Editing a minibinder against a GIY-YIG domain-containing protein

The target was a GIY-YIG domain-containing protein from Bacteroidales: MKFNTIDDLKASGFEGFIPVAQLQTDSTAIPRTAGVYMVVYTGENIPEFLPCGTGGFFKGKDPNVSITELETNWVKNTCVVYIGKAGTTLRKRLNQYLKFGNRQNIGHWGGRYIWQIKNSGNLLLCWKPTPDEDPETVETALIARFKEQRGGHRPFANLKD

The starting binder was: SWLALYESLPNDQDDDILNHFATVTAGDGEPDPSRTERKLIQALRDPEAGARFAREQARQARAAGREEDARLFEQAERIFRKLVRLRRAAQ

This is the structural model for those sequences.
Amino acid sequence: MKFNTIDDLKASGFEGFIPVAQLQTDSTAIPRTAGVYMVVYTGENIPEFLPCGTGGFFKGKDPNVSITELETNWVKNTCVVYIGKAGTTLRKRLNQYLKFGNRQNIGHWGGRYIWQIKNSGNLLLCWKPTPDEDPETVETALIARFKEQRGGHRPFANLKD
Amino acid sequence: SWLALYESLPNDQDDDILNHFATVTAGDGEPDPSRTERKLIQALRDPEAGARFAREQARQARAAGREEDARLFEQAERIFRKLVRLRRAAQ
């Protein structure tokens, strides 16, 4: 599987590709199945980062990190900025992610770096149902393939554990 | 199935409460999404055990003066007990 373009992701069975801002308003396009999902950045160059993004303060913890850390962690030559999974359903899990990214104090810290991208509402979400597979196993394999193609680097917002 | 029962909860706030509960009880330090989800699914598969765990966590939080955590854990216990009732009704 390649991670260079939206067409690469579609060829691997990912669907949706709907802006974050649209899904924050209406998430009904997101399936009610277990699966994996990706956050997609369509810009040609490294994005502008905000010192304070739109991520929530879960239990009072500040989700923001320095712009230097964000710039250092950026992975070039890929549209994929985050890979995640849902062992319940994609709709339930992504609703929590979208609420966290809209300043709600929800416990979805995974992928928090995306919320410091300027105009993060323009990022795309896409998903792949895995009704017959363990979503964690699928996510692990996707991250391993990404690292293999990117010199051992995880996607931008996939922090070390 | 546990997933069908979980999907049958009528209140979207119940999802947020259970996610919050799983996140707070998953361990110290930065929240780990995988550990959080595994704990949540484990409790959803056995909601009687989930209810007992939530009740004990509420007791410990109150003894430690952590009142907000205690209220969250009591809410989680009530949701797990609702799931037990729904499972019994479906049998």

All structures and binding outcomes here came from computer predictions, not laboratory measurements.

The first candidate put glutamine in place of Tyr6, histidine in place of Asp16 and arginine in place of Asn19 in the binder, and the predicted call was much weaker binding. No reliable complex emerged. Tyr6 had rested against target Thr88 and Lys92, Asp16 had paired with target Lys99, and Asn19 had hydrogen-bonded to target Arg93. Removing an acid and adding a base probably suited this positive surface poorly.

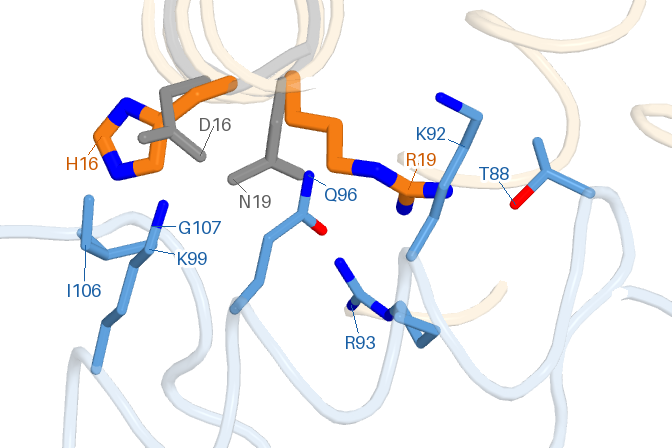
Histidine at 16 and arginine at 19 on the earlier pose, with old side chains gray, new ones orange and target residues, including Arg93 and Lys99, blue. Only one of the repeated predictions is pictured each time, with dashes for its possible hydrogen bonds; the text follows the consensus of the predictions, so the two can differ.

Proline in place of Asn19, with arginine in place of Glu30, was expected to weaken binding greatly. The placement became uncertain. Proline could have disrupted the binder's second helix, while arginine reversed a charge that had paired with target Arg112.

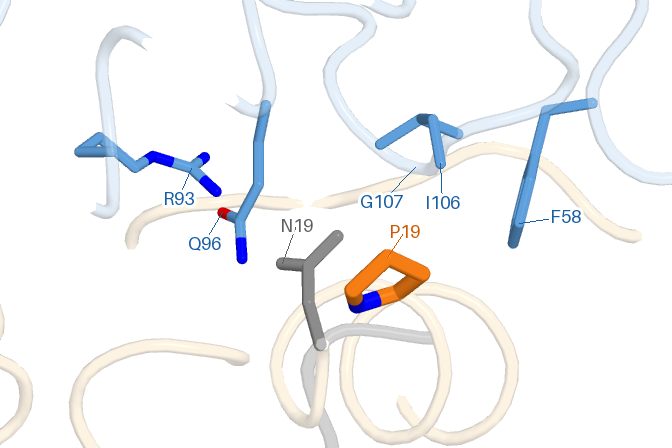
Proline at 19 on the earlier pose, near target Arg93, Gln96 and Gly107.

Leucine in place of Ile41 appeared in the model to impair binding severely. Ile41, in the third helix, had lain against target Gly87. Nothing in that contact explained why so modest an edit left no dependable pose.

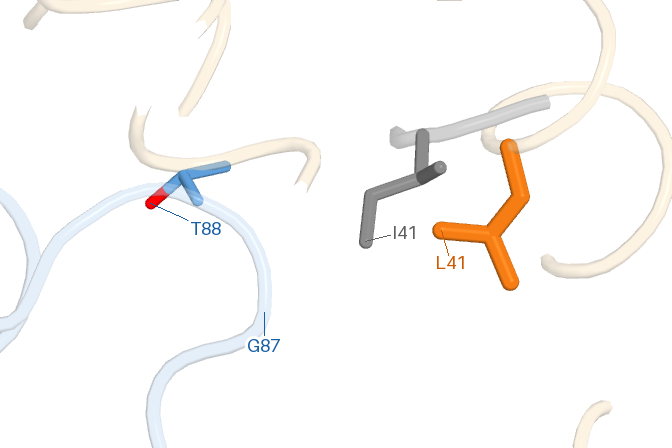
Leucine at 41 on the earlier pose, beside target Gly87 and Thr88.

Phenylalanine in place of Tyr6, with asparagine in place of Asp69, made a binder predicted to be far poorer than the template, the best design so far. The docking was unreliable. One edit removed a hydroxyl near target Thr88 and Lys92, the other a charge that had paired with target Lys59, and either might have mattered.

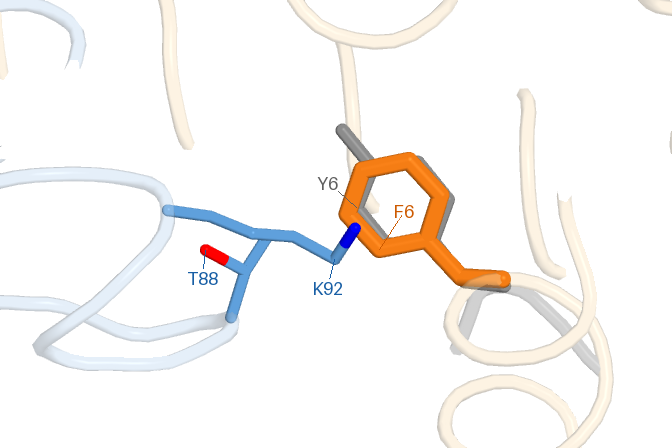
Phenylalanine at 6, with target Thr88 and Lys92.

Glutamate in place of Tyr6 and proline in place of Ser34 brought a large predicted regression. No convincing pose remained. The first helix lost its ring against the target, and although Ser34 had only grazed target Lys85, Glu136 and Glu139, proline could have altered the local backbone.

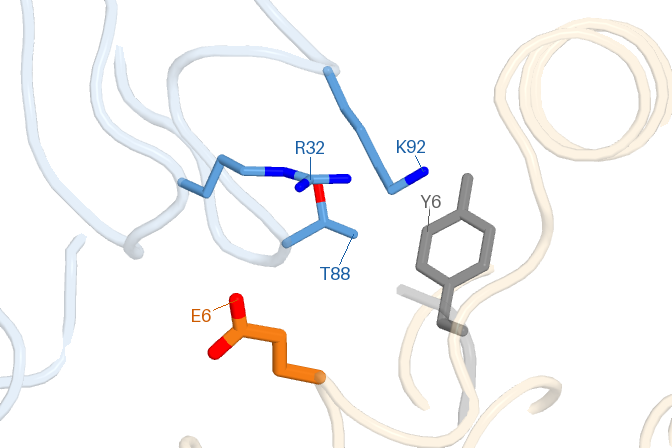
Glutamate at 6 on the earlier pose, near target Arg32, Thr88 and Lys92.

For valine in place of Asn19 and arginine in place of Pro31, the prediction was reduced binding. Valine touched target Gln96 and Gly107 but lacked asparagine's hydrogen bonds to Arg93 and the Gly107 backbone. The binder's loop traded proline's packing on target Trp109 for a probably repulsive charge near target Lys61.

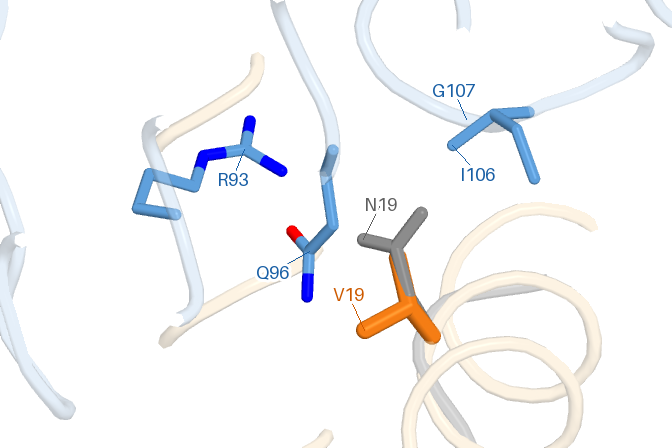
Valine at 19, with target Arg93, Gln96, Ile106 and Gly107.

Alanine in place of Asp15, serine in place of Thr23 and phenylalanine in place of Leu44 were expected to weaken binding sharply. The complex could not be placed with confidence. Asp15 had formed a salt bridge with target Lys92 and Thr23 had touched target Phe58 and Gly107, so both trims plausibly cost contact. Leu44 had merely brushed target Thr88.

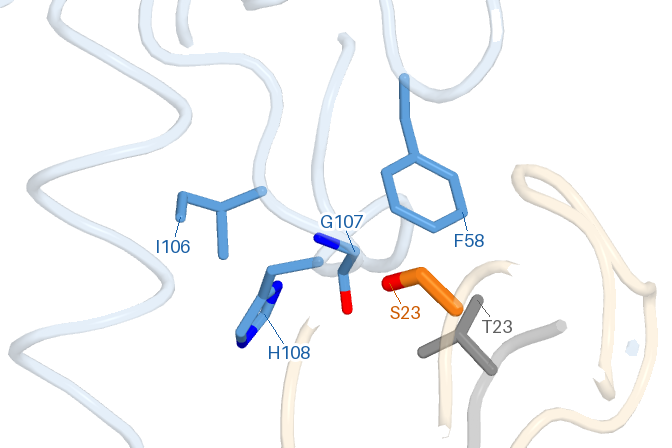
Serine at 23 on the earlier pose, near target Phe58 and Gly107.

Isoleucine in place of His20, tyrosine in place of Thr23 and tryptophan in place of Glu37 appeared to impair modelled binding badly. Again the pose was uncertain. The first two positions had contacted target Phe58. Glu37 had paired with target Lys85 and hydrogen-bonded to the Gly87 backbone, a job ill-suited to a bulky, neutral ring, though blame could not be apportioned.

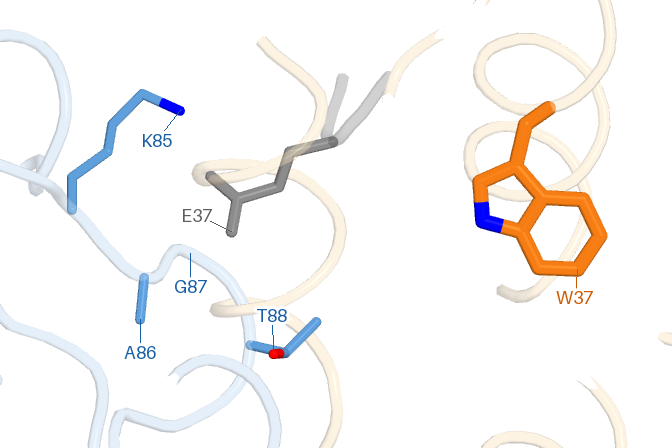
Tryptophan at 37 on the earlier pose, beside target Lys85, Ala86 and Gly87.

Aspartate in place of Pro33 made a binder predicted to be far better than the template. Proline, early in the third helix, had hardly reached the target. Aspartate formed a salt bridge with target Arg93, nestled against His108 and Trp109, and hydrogen-bonded to the backbone of Trp109 and Gly110. A short carboxylate readily accepts bonds from backbone amides, which probably anchored this loop. This candidate became the template.

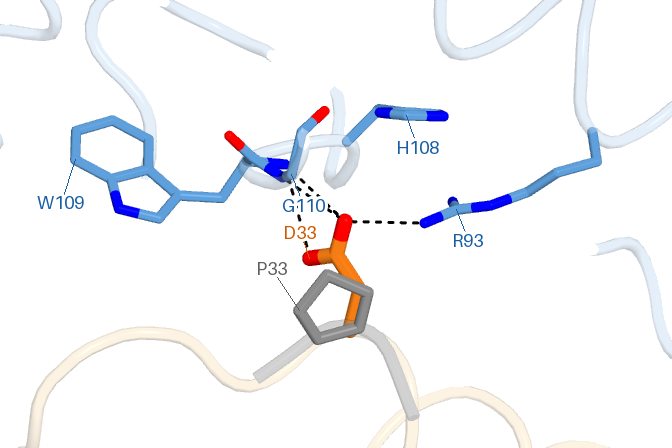
Aspartate at 33, with target Arg93, His108, Trp109 and Gly110.

On that template, leucine in place of Ile41 was a predicted regression. Leucine touched target Thr88 as well as Gly87, but binder Trp2, Leu3 and Glu7 lost contacts with target Thr88, Thr89 and Arg32, respectively. The cost may have fallen on the first helix.

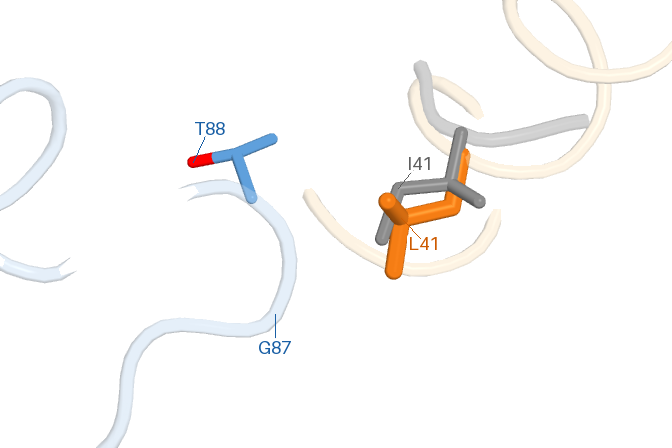
Leucine at 41, with target Gly87 and Thr88.

With isoleucine in place of Leu3, tryptophan in place of Leu18 and aspartate in place of Thr23, the predicted call was enhanced binding. Leu18 had made no consistent contact, whereas tryptophan spread across target Arg93, Gln96 and Gly107 and hydrogen-bonded to the Gly107 backbone. Asp23 gave up contact with target Phe58 but formed a salt bridge with Lys59, and Ile3 largely withdrew from target Thr88 and Thr89. The ring and the charge were plausible contributors, though neither was tested alone. All three edits were carried forward.

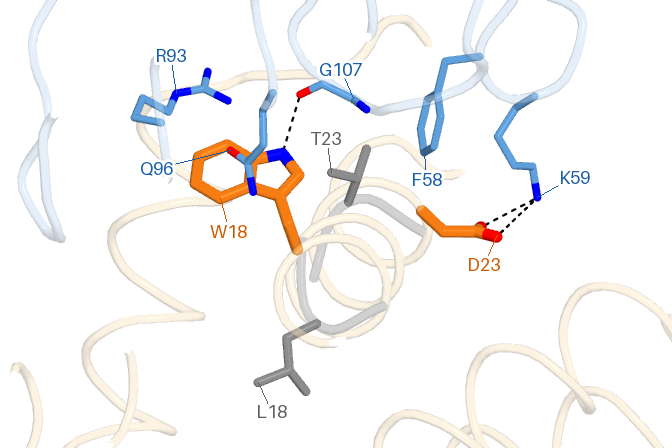
Tryptophan at 18 and aspartate at 23, with target Phe58, Lys59, Arg93, Gln96 and Gly107.

Glutamine in place of Pro31, with leucine in place of Ile41, was expected to weaken binding substantially. No trustworthy pose was found. Pro31 had sat against target Phe58 and Trp109, aromatics that may prefer its compact ring to a flexible polar chain, but the leucine confounded that reading.

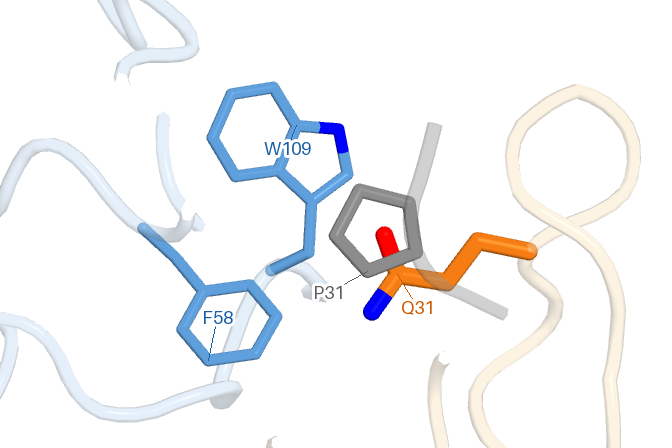
Glutamine at 31 on the earlier pose, near target Phe58 and Trp109.

Serine in place of Ala22 appeared in the model to impair binding greatly. Alanine had lain against target Phe58, while serine only skimmed target Gly107. The binder shifted, losing contacts that included Pro31 with target Phe58 and Asp23's salt bridge to target Lys59. This spot seemed to want a small nonpolar group.

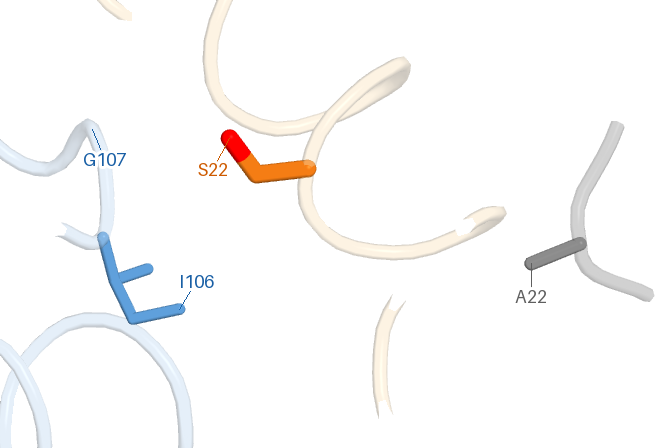
Serine at 22, with the old binder laid onto the new pose beside target Ile106 and Gly107.

Glutamine in place of Tyr6, alone, gave a binder predicted to be far poorer than the template. Glutamine still touched target Thr88 and Lys92 and added a backbone hydrogen bond with Lys92, but neighboring binder Glu7 lost its hold on target Arg32 and Thr89. Tyrosine may have helped seat the first helix.

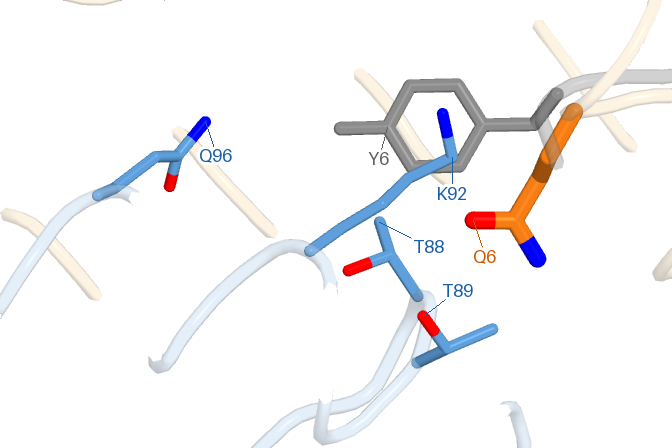
Glutamine at 6, with target Thr88, Thr89, Lys92 and Gln96.

Asparagine in place of Asp23 and glutamine in place of Ile41 produced a steep predicted regression. The docking lost its certainty. Asparagine removed the charge facing target Lys59, and glutamine put a polar group where isoleucine had met target Gly87 and Thr88. Their effects could not be separated.

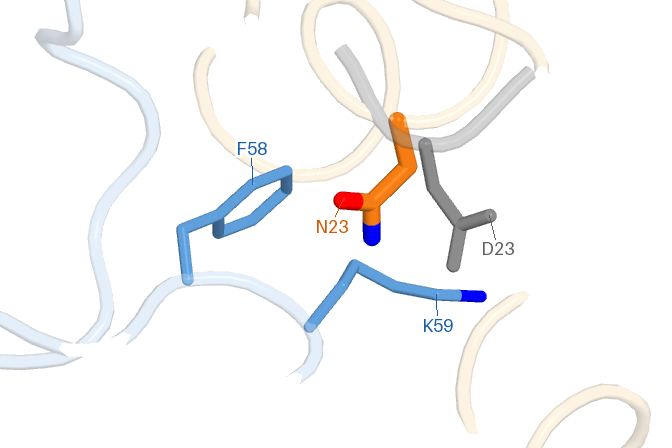
Asparagine at 23 on the earlier pose, near target Phe58 and Lys59.

For aspartate in place of Asn11 and leucine in place of Ile41, the prediction was enhanced binding. Asn11 had had no regular partner, but aspartate took over the salt bridge to target Lys92 from binder Asp14. Binder Asp14 and Asp15 gained hydrogen bonds to target Gln96, though Asp33 lost its salt bridge to target Arg93. Leucine kept isoleucine's contacts. Given leucine's earlier showings, the new acid was the likelier cause, although it was never isolated. Both edits entered the template.

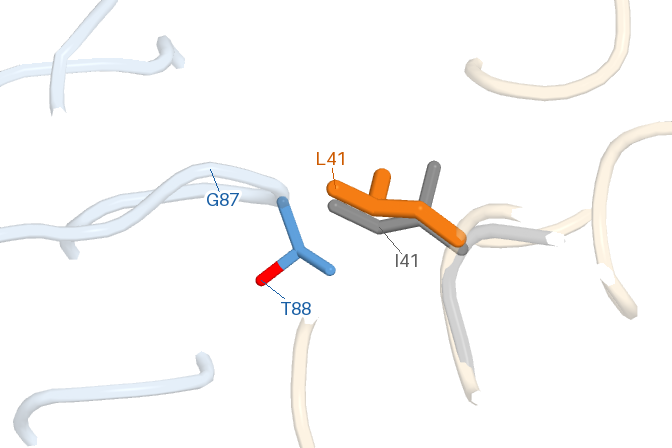
Leucine at 41, with target Gly87 and Thr88.

Glutamine in place of Glu7, glutamate in place of Pro31 and alanine in place of Asp33 were expected to weaken binding drastically. No credible pose survived. Glu7 had engaged target Arg32 and Thr89, and Pro31 target Phe58 and Trp109. Alanine lacked the carboxylate that had bonded to target His108 and the adjoining backbone, probably a serious loss, though the edits came together.

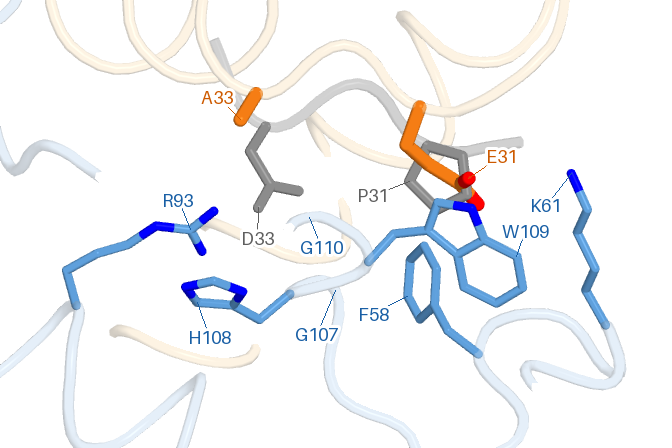
Glutamate at 31 and alanine at 33, with target Phe58, His108, Trp109 and Gly110.

The best design carried Ile3, Asp11, Trp18, Asp23, Asp33 and Leu41. It had a confidently modelled interface and was predicted to bind far better than the start: SWIALYESLPDDQDDDIWNHFADVTAGDGEPDDSRTERKLLQALRDPEAGARFAREQARQARAAGREEDARLFEQAERIFRKLVRLRRAAQ

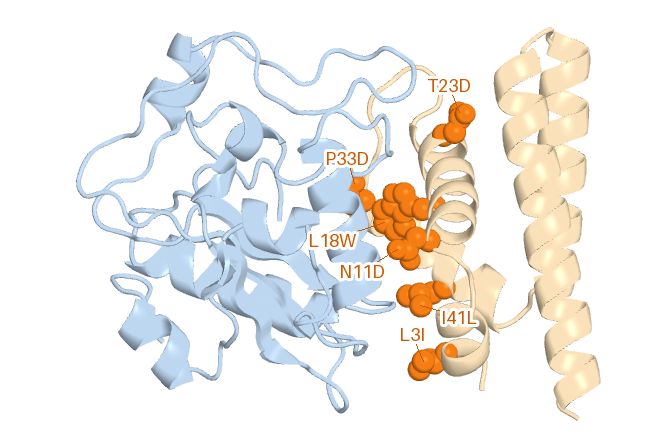
The final complex, with the target pale blue, the binder pale orange and the changed side chains as orange spheres.

For this target, the predictions favored acidic side chains facing its lysines and arginines: binder Asp11 at Lys92, Asp15 at Lys99, Asp23 and Asp69 at Lys59, and Glu37 at Lys85. Binder Arg38 opposite target Glu136 supplied the reverse pairing. The target loop from Gly107 to Gly110 offered backbone hydrogen bonds to binder Trp18, Asn19 and, most clearly beneficial, Asp33.

Around these, the models favored tyrosine at binder position 6 against target Thr88 and Lys92, a broad ring at 18, alanine at 22 against target Phe58, and proline at 31 against target Phe58 and Trp109. Position 41 carried an aliphatic side chain, with leucine succeeding only alongside Asp11. The predictions argued against polar replacements at 6 and 22 and, less directly because those edits came in groups, against removing interface acids or adding arginine near the target's positive charges.